Designing an antibody Fv against an HMG box domain-containing protein from asterids

Target sequence: MKPKKPPTAFFYFMEDFRKEYRDDNPDIKSMRDIGKACGEKWKTMAYEEKVMYYDIATEKRAEFDIAMTNFTKKKESGEFDEDDSQLEDDSDFDG

Starting Fv, with its heavy chain (HC) and light chain (LC) each numbered sequentially: VH: QVQLVQSGAEVKKPGSSVKVSCKASGGTSKPVIFSWVRQAPGQGLEWMGRILTSFDFTNYAQKFQGRVTITADKSTSTAYMELSSLRSEDTAVYYCARGLKILVSGSTREEYWGQGTLVTVSS VL: DIQMTQSPSSVSASVGDRVTITCRASQGVGNNLAWYQQTPGKAPKLLIYAASSLQSGVPSRFSGSGSGTDFTLTISSLQPEDFATYYCQQTLAVPLTFGPGTKVDIK

Co-folded model of the target and the binder:
């Protein structure tokens, strides 16, 4: 299986934000309203507040790079089934 | 109020491993960070590492890298710290602590602390 | 790693005294600084977070100030229950290092 490109720091923040926000605001149901609040919070955060999510994204990218290297070596050695046709989704978020 | 309850004291031989548990009262869907801090007899607090439960993302102090493993079970609200290759200088009280993420409501802090677990390493 | 120092290492004081403890980081941490109180045989207790924000349930005689590299914890009028060891912790960058502690003893 071809490894999938990992998301950005904002994506990891957004997942945490959604869980906390819904818990704190149980009467808010719109994913658009939650997404707007998430983006606004991210924009106002200082770099020091974002660092953990940048670190998470860096770790996931390093894991992807290793996995991609191993996949490329296996493809070059002929270990993969020749009919593997999965397409990679390259979409990323960065707020 | 959140309570953190840790497993009981342990006596270990050099070269062995110890795994300390830390159970938080009440479940939550919120992302949480569990931290582990130790205190050798008569000494100050020493940060060991942490886990962000939403992604099982861990950070360890370099001193413990390769010897410490921090895990969490989200379904039981329990964090674990395993320290391997124990030495006599690992004799300490091991604390877990839980903070709140700075998502909507504030800065990182160790808001709740467990009672501590004494680990004694002696031959 | 960000090194944390505290001053003084210990202080002898009487009930009613104003006690000031300083904490210094080896590099700037903004306001990412917490203060903890520890009485013997007990777990640490959070007093101050974000350099100056008082944790819920902590008496108002405790206050924190500073930013960047230099921080201060002040106890405006020392009470009998305040005889403990106080630790600062920078919360900006892993490892989230503690200061060595300041012991406040009865005079």
């Amino acid at each position: 299986m071809k490894p999938k490109k990992p998301p950005t720091a904002f994506f990891y923040f957004m997942e945490d934000f959604r869980k906390e926000y819904r818990d704190d605001n149980p009467d808010i149901k719109s994913m658009r309203d939650i997404g707007k609040a998430c983006g606004e919070k991210w924009k106002t955060m200082a770099y020091e507040e974002k660092v953990m999510y940048y670190d998470i994204a860096t770790e996931k990218r390093a894991e992807f790079d290793i996995a991609m290297t191993n996949f490329t070596k296996k493809k070059e050695s002929g270990e993969f089934d020749e009919d593997d046709s999965q397409l990679e989704d390259d979409s990323d978020f960065d707020g | 109020q959140v309570q953190l309850v840790q497993s009981g004291a342990e006596v270990k031989k050099p070269g062995s491993s110890v795994k300390v548990s830390c159970k938080a009262s009440g479940g939550t869907s919120k992302p949480v960070i569990f931290s582990w801090v130790r205190q050798a007899p008569g000494q100050g607090l020493e940060w060991m590492g942490r886990i962000l439960t939403s992604f099982d993302f861990t950070n360890y102090a370099q001193k413990f890298q390769g010897r410490v493993t921090i895990t969490a079970d989200k379904s039981t609200s329990t964090a674990y710290m395993e320290l391997s290759s124990l030495r006599s200088e690992d004799t300490a009280v091991y604390y877990c602590a839980r903070g709140l993420k700075i998502l909507v409501s504030g800065s990182t802090r160790e808001e709740y602390w467990g009672q501590g677990t004494l680990v004694t390493v002696s031959s | 790693d960000i090194q944390m120092t505290q001053s003084p290492s210990s202080v002898s004081a009487s009930v009613g005294d104003r006690v000031t403890i300083t904490c210094r980081a080896s590099q700037g941490v903004g306001n990412n600084l917490a203060w903890y109180q520890q009485t013997p045989g007990k777990a640490p207790k959070l007093l101050i977070y974000a350099a100056s924000s008082l944790q819920s349930g902590v008496p108002s005689r405790f206050s924190g100030s500073g930013s960047g590299t230099d921080f201060t914890l002040t106890i405006s009028s020392l009470q009998p229950e305040d005889f403990a060891t106080y630790y600062c912790q920078q919360t900006l960058a892993v490892p989230l290092t503690f200061g060595p502690g300041t012991k406040v003893d009865i005079k």

All structures and binding outcomes here are computed, not measured.

Step 1. HC Lys30Arg changes a CDR-H1 lysine that forms salt bridges with target Asp23 and Asp24. The swap makes predicted binding stronger and is carried forward. Arginine keeps both bridges and adds a third, to target Glu20. Its broad guanidinium group probably spans this acidic cluster better than a single amine can.

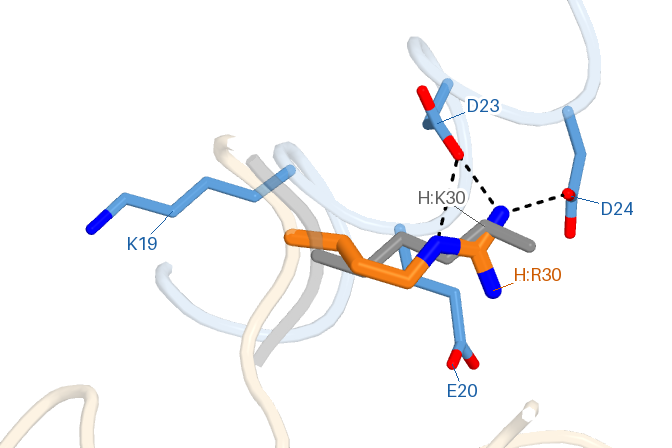
HC Lys30Arg near target Glu20, Asp23 and Asp24, with the old side chain gray, the new one orange and target residues blue. These views use one predicted model apiece and draw its polar contacts as dashes; some don't hold up in repeat predictions, and the text doesn't count them.

Step 2. HC Leu103Asn and HC Gly106Asn both fall in CDR-H3, where the leucine packs against target Phe13, Phe17, Glu20 and Tyr53 and the glycine grazes Glu49. Together they yield a much looser predicted binder and are dropped. HC Asn103 touches only target Glu20, HC Asn106 finds no steady partner, and HC Ile33 loses target Met52. Leaving the aromatic patch is a likely cost, though the swaps cannot be judged separately.

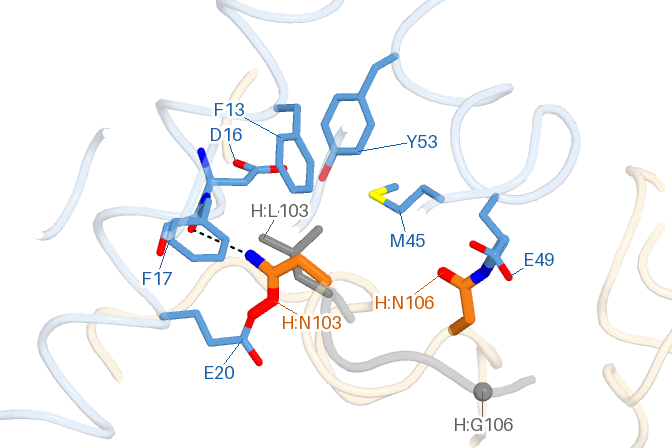
HC Leu103Asn and Gly106Asn near target Phe13, Phe17, Glu20, Glu49 and Tyr53.

Step 3. HC Leu52Phe replaces a CDR-H2 leucine resting against target Met52. The predicted affinity falls far short of the best design so far, so leucine stays. The complex cannot be modelled reliably, leaving no contacts to interpret. A rigid ring may simply fit this spot poorly.

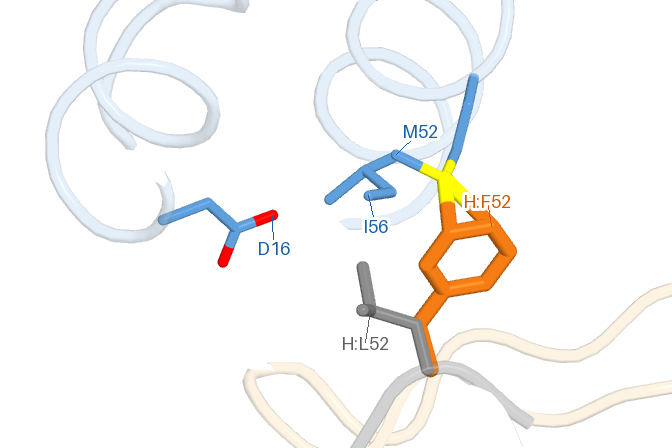
HC Leu52Phe near target Asp16, Met52 and Ile56.

Step 4. HC Ser105Tyr enlarges a CDR-H3 serine that only brushes target Lys41 and Glu49. If you make this swap, predicted binding stays about where it was, and serine is retained. The tyrosine just skims target Lys41, while HC Lys101 gains contact with target Glu20. The ring apparently finds little to pack against.

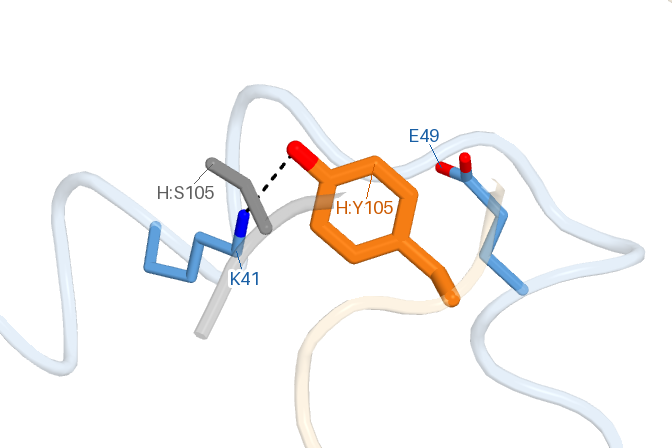
HC Ser105Tyr near target Lys41 and Glu49, with the old binder overlaid on the new pose.

Step 5. HC Phe55His alters a CDR-H2 ring that lies against target Tyr12 and Asp16. It strengthens predicted binding and joins HC Arg30 in the best design so far. Histidine packs against target Tyr12, Glu15 and Ile56, and hydrogen-bonds to Asp16 and the Tyr12 backbone. A compact ring with polar nitrogens seems well matched to this partly acidic surface.

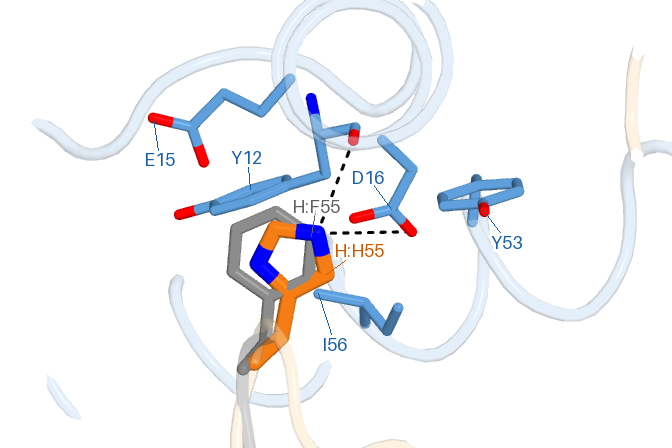
HC Phe55His near target Tyr12, Glu15, Asp16 and Ile56.

Step 6. HC Arg30Met and HC Leu52Val replace the arginine bridging target Glu20, Asp23 and Asp24 and the leucine on target Met52. The pair gives a looser predicted binder and is set aside. Methionine makes only a backbone hydrogen bond to target Lys19, while valine touches Met52 and Ile56. Nearby contacts shift, with HC Pro31 leaving target Asp16 and Lys19. The lost salt bridges plausibly matter, but valine may share the cost.

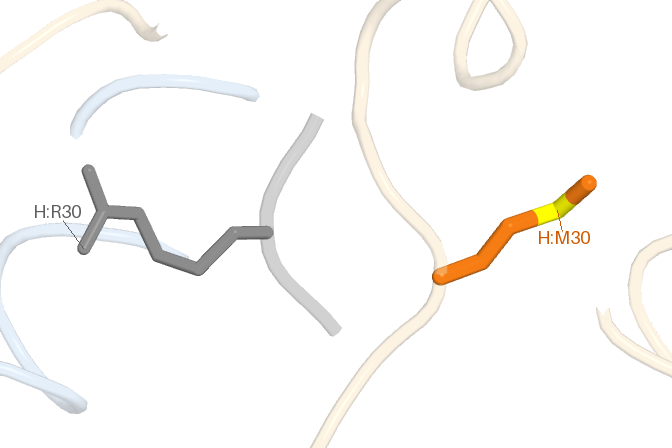
HC Arg30Met, with the old binder overlaid on the new pose and no target residue close enough to draw.

Step 7. HC Phe57Ile and HC Leu103Arg change two broadly engaged residues. The CDR-H2 phenylalanine covers target Met52, Asp55, Ile56 and Glu59, and the leucine contacts Phe13, Asp16, Phe17, Glu20 and Tyr53. The predicted affinity trails the best design so far by a wide margin, and neither swap is kept. No dependable pose emerges. Losing the flat ring, pushing a long charged side chain into the aromatic patch, or both could be responsible.

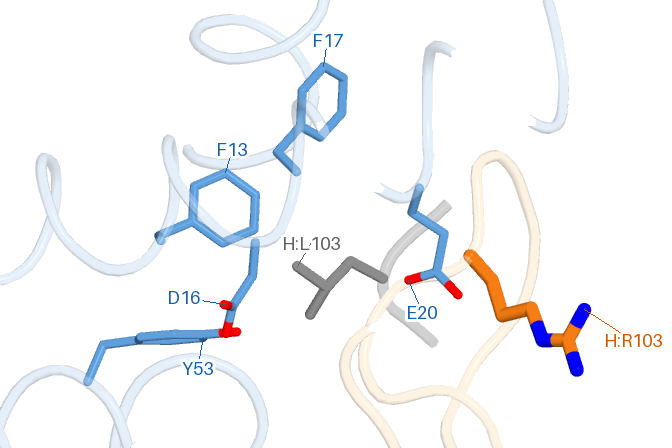
HC Leu103Arg near target Phe13, Asp16, Phe17, Glu20 and Tyr53.

Step 8. HC Ser105Gly removes a side chain that now has no steady target contact. With this swap, predicted binding stays essentially put, and serine remains. Glycine barely reaches target Lys41. Since enlarging and removing the side chain give similar results, it seems to contribute little in these designs.

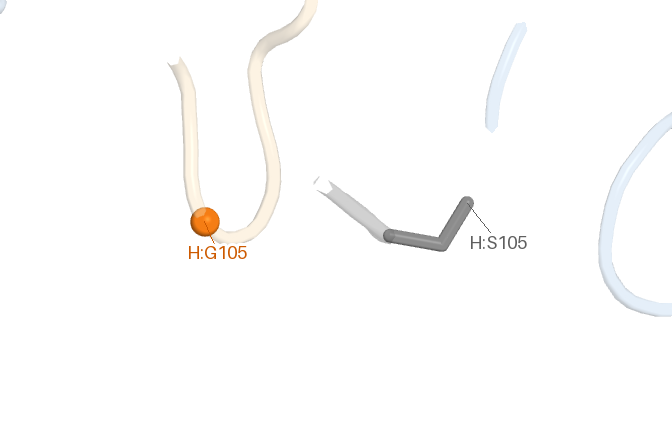
HC Ser105Gly, with the old binder overlaid on the new pose and no target residue close enough to draw.

Step 9. HC His55Lys and HC Lys101Leu replace the histidine bonded to target Tyr12 and Asp16 and a CDR-H3 lysine that grazes target Glu20. They make predicted binding weaker and are discarded. The new lysine forms salt bridges with target Glu15 and Asp16 but lacks the bond to the Tyr12 backbone, and the leucine touches Asp16. Salt bridges may not repay the loss of the ring, although removing a positive charge near target Glu20 could also hurt.

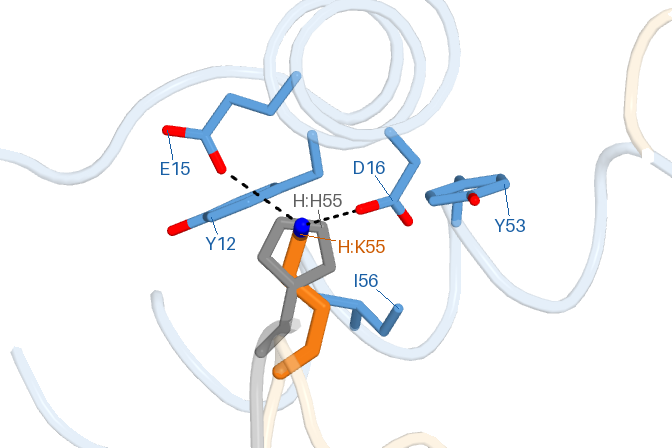
HC His55Lys near target Tyr12, Glu15, Asp16 and Ile56.

Step 10. HC Leu52Trp and HC Ser105Met change the leucine on target Met52 and the serine with no steady partner. Applied to this binder, they yield far looser predicted binding and are not adopted. Tryptophan reaches target Asp16, Met52, Tyr53 and Ile56, hydrogen-bonding to Asp16, while methionine only brushes Glu49. However, HC Arg30 loses its bridge to target Glu20 and HC His55 leaves target Glu15. The bulky ring may disturb its neighbours, as would fit the phenylalanine result, but it is not tested alone.

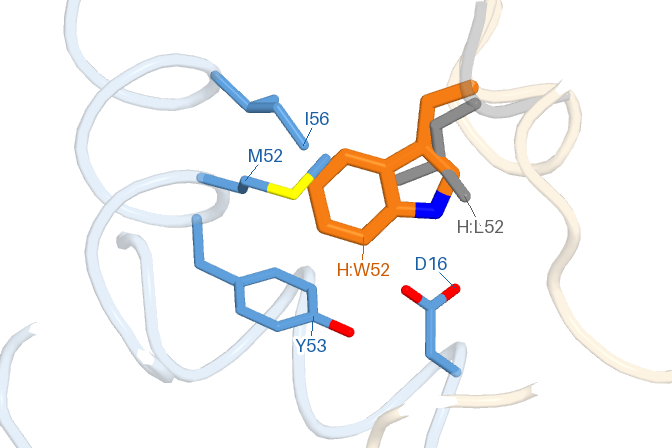
HC Leu52Trp near target Asp16, Met52, Tyr53 and Ile56.

Step 11. HC Ser54Leu replaces a CDR-H2 serine that hydrogen-bonds to target Asp16. The predicted affinity is far below that of the best design so far, so serine stays. Leucine lies against target Glu15 and Lys19 without that bond, and HC Arg30 loses its bridge to target Glu20. A larger, nonpolar side chain probably suits this charged spot poorly.

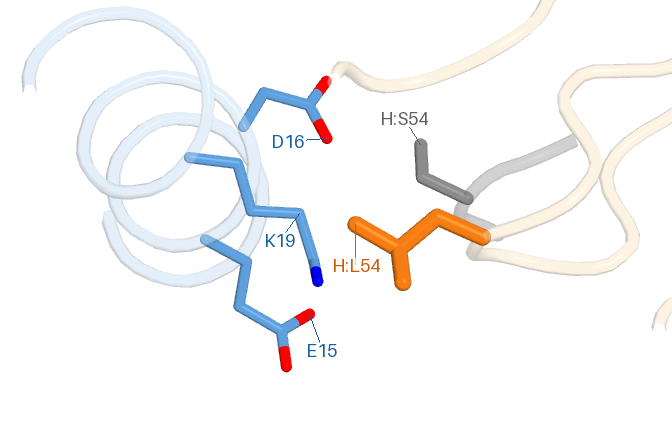
HC Ser54Leu near target Glu15, Asp16 and Lys19.

Step 12. HC Ile102Gly strips a CDR-H3 residue that has only slight contact with target Glu20. If you make this swap, predicted binding goes down, so isoleucine is kept. Glycine grazes the same residue, and HC Val104 gains contact with target Tyr21. These contacts do not explain the loss, though glycine may make the loop too flexible.

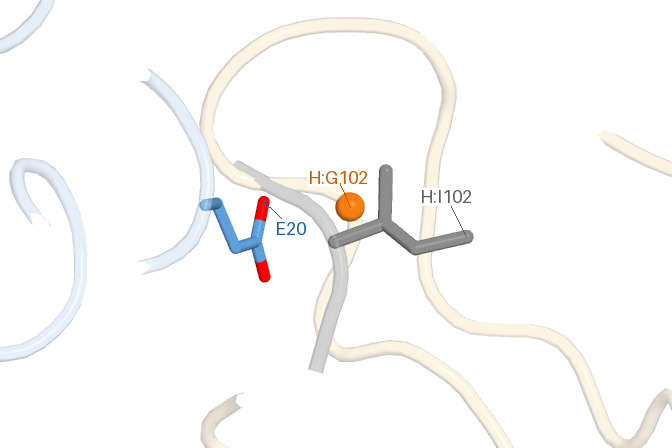
HC Ile102Gly near target Glu20.

Step 13. HC His55Tyr exchanges the ring that touches target Tyr12, Glu15 and Ile56 and hydrogen-bonds to Asp16 and the Tyr12 backbone. It makes predicted binding much weaker, and histidine remains. Tyrosine keeps the backbone bond and packs against target Tyr12, Asp16 and Ile56, but loses the Asp16 hydrogen bond and the Glu15 contact. The site appears to favor a small ring that can make both bonds.

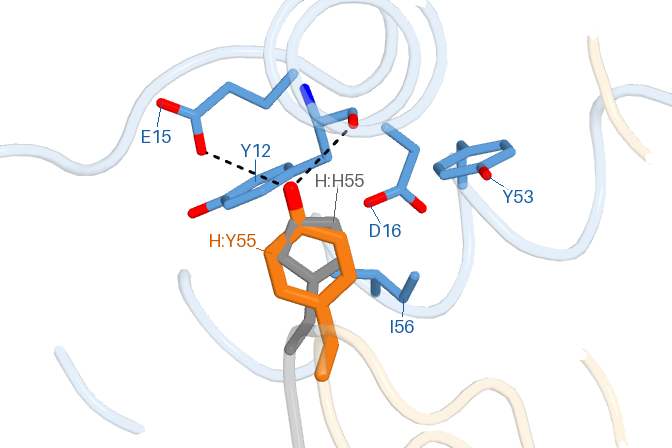
HC His55Tyr near target Tyr12, Glu15, Asp16 and Ile56.

Step 14. HC Leu103Thr and HC Gly106His replace the leucine on target Phe13, Asp16, Phe17, Glu20 and Tyr53 and a glycine with no steady contact. Together they yield a tighter predicted binder, and both are carried forward. Threonine gives up target Tyr53 but keeps Phe13, Asp16 and Phe17, and bonds to Glu20 through side chain and backbone. HC His106 makes a backbone hydrogen bond to target Glu49, and HC Ser105 now bonds to target Lys41. Threonine's methyl group may preserve aromatic contact that asparagine could not, but neither swap can be credited alone.

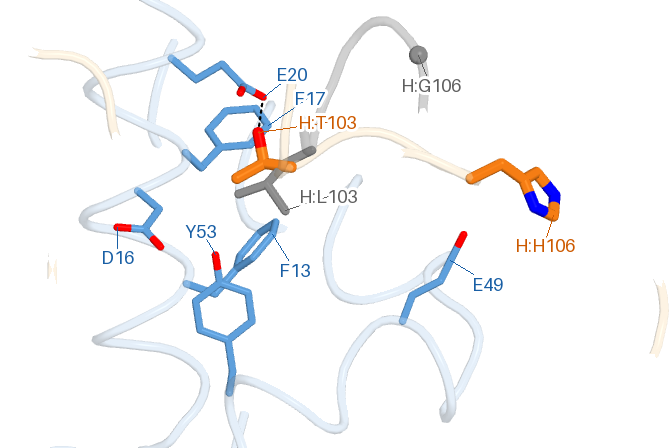
HC Leu103Thr and Gly106His near target Phe13, Asp16, Phe17, Glu20, Glu49 and Tyr53.

Step 15. HC Ser54Lys replaces the serine hydrogen-bonded to target Asp16. Its predicted affinity lags far behind the best design so far, and the swap is dropped. The modelled pose is too uncertain to read. Although lysine complements the nearby acids, this result and the leucine one suggest that there is room only for a small side chain.

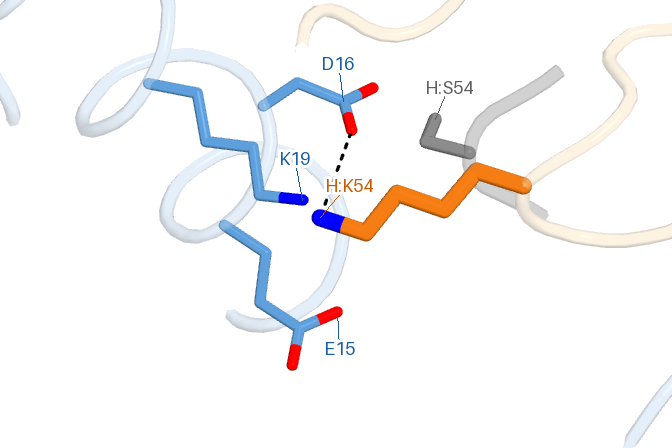
HC Ser54Lys near target Glu15, Asp16 and Lys19.

Step 16. HC Leu52Ile moves the branch point of the side chain resting on target Met52. With this swap, predicted binding goes down, and leucine is retained. Isoleucine still touches target Met52, but HC Phe57 no longer does, and HC Arg30 loses its bridge to target Glu20. A few new contacts elsewhere evidently do not compensate. Leucine's particular shape may help seat the surrounding loops.

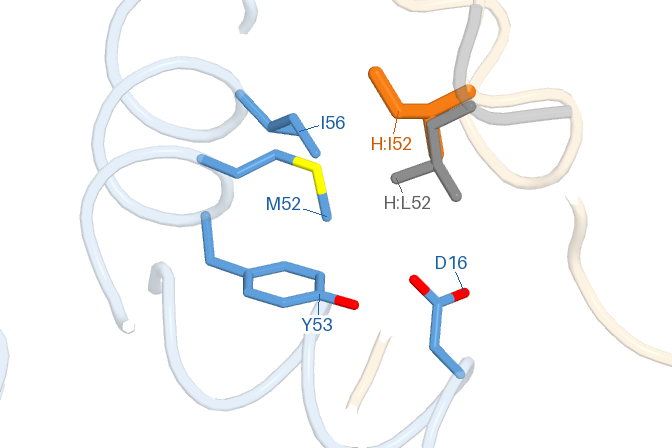
HC Leu52Ile near target Asp16, Met52, Tyr53 and Ile56.

The best design overall comes from step 14 and carries HC Lys30Arg, Phe55His, Leu103Thr and Gly106His. Its interface is modelled with confidence, and it is predicted to bind far better than the starting Fv.

Final sequence: VH: QVQLVQSGAEVKKPGSSVKVSCKASGGTSRPVIFSWVRQAPGQGLEWMGRILTSHDFTNYAQKFQGRVTITADKSTSTAYMELSSLRSEDTAVYYCARGLKITVSHSTREEYWGQGTLVTVSS VL: DIQMTQSPSSVSASVGDRVTITCRASQGVGNNLAWYQQTPGKAPKLLIYAASSLQSGVPSRFSGSGSGTDFTLTISSLQPEDFATYYCQQTLAVPLTFGPGTKVDIK

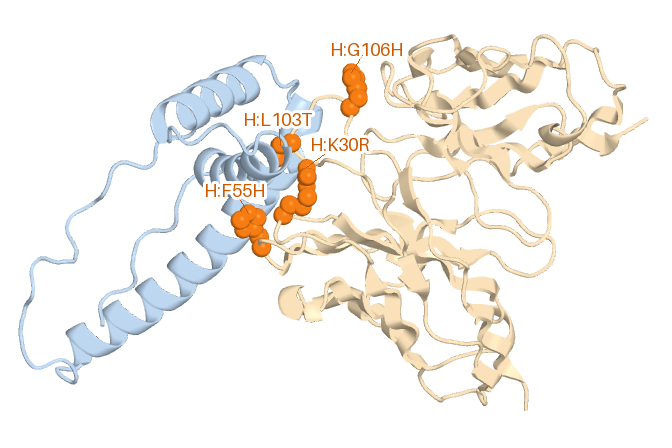
The final complex, with the target pale blue, the binder pale orange and side chains that differ from the start shown as orange spheres.

Against this acidic, helical surface, the predictions favor positive charge and compact hydrogen-bonding side chains beside well-fitted hydrophobic ones. Arginine at HC position 30 suits the target's Glu20, Asp23 and Asp24 cluster. Target Asp16 is best met by a small hydroxyl at HC position 54 and histidine at HC position 55, which also bonds to the target's Tyr12 backbone. Around target Met52, leucine is preferred at HC position 52, supported by HC Ile33 and the ring of HC Phe57. The light chain adds only LC Leu92 against target Glu48.

In CDR-H3, the predictions favor keeping HC Ile102 and pairing HC Thr103 with HC His106, which together reach target Phe13, Phe17, Glu20 and Glu49. HC position 105 tolerates tyrosine or glycine, though both were tried before its serine gained the bond to target Lys41.

The predictions argue against aromatic rings or isoleucine at HC position 52, large side chains at 54, tyrosine at 55 and glycine at 102. Asparagine and arginine at HC position 103 also fare badly, but only paired swaps test them. Extra contacts or a complementary charge do not guarantee better predicted binding, especially when existing bonds are lost in exchange.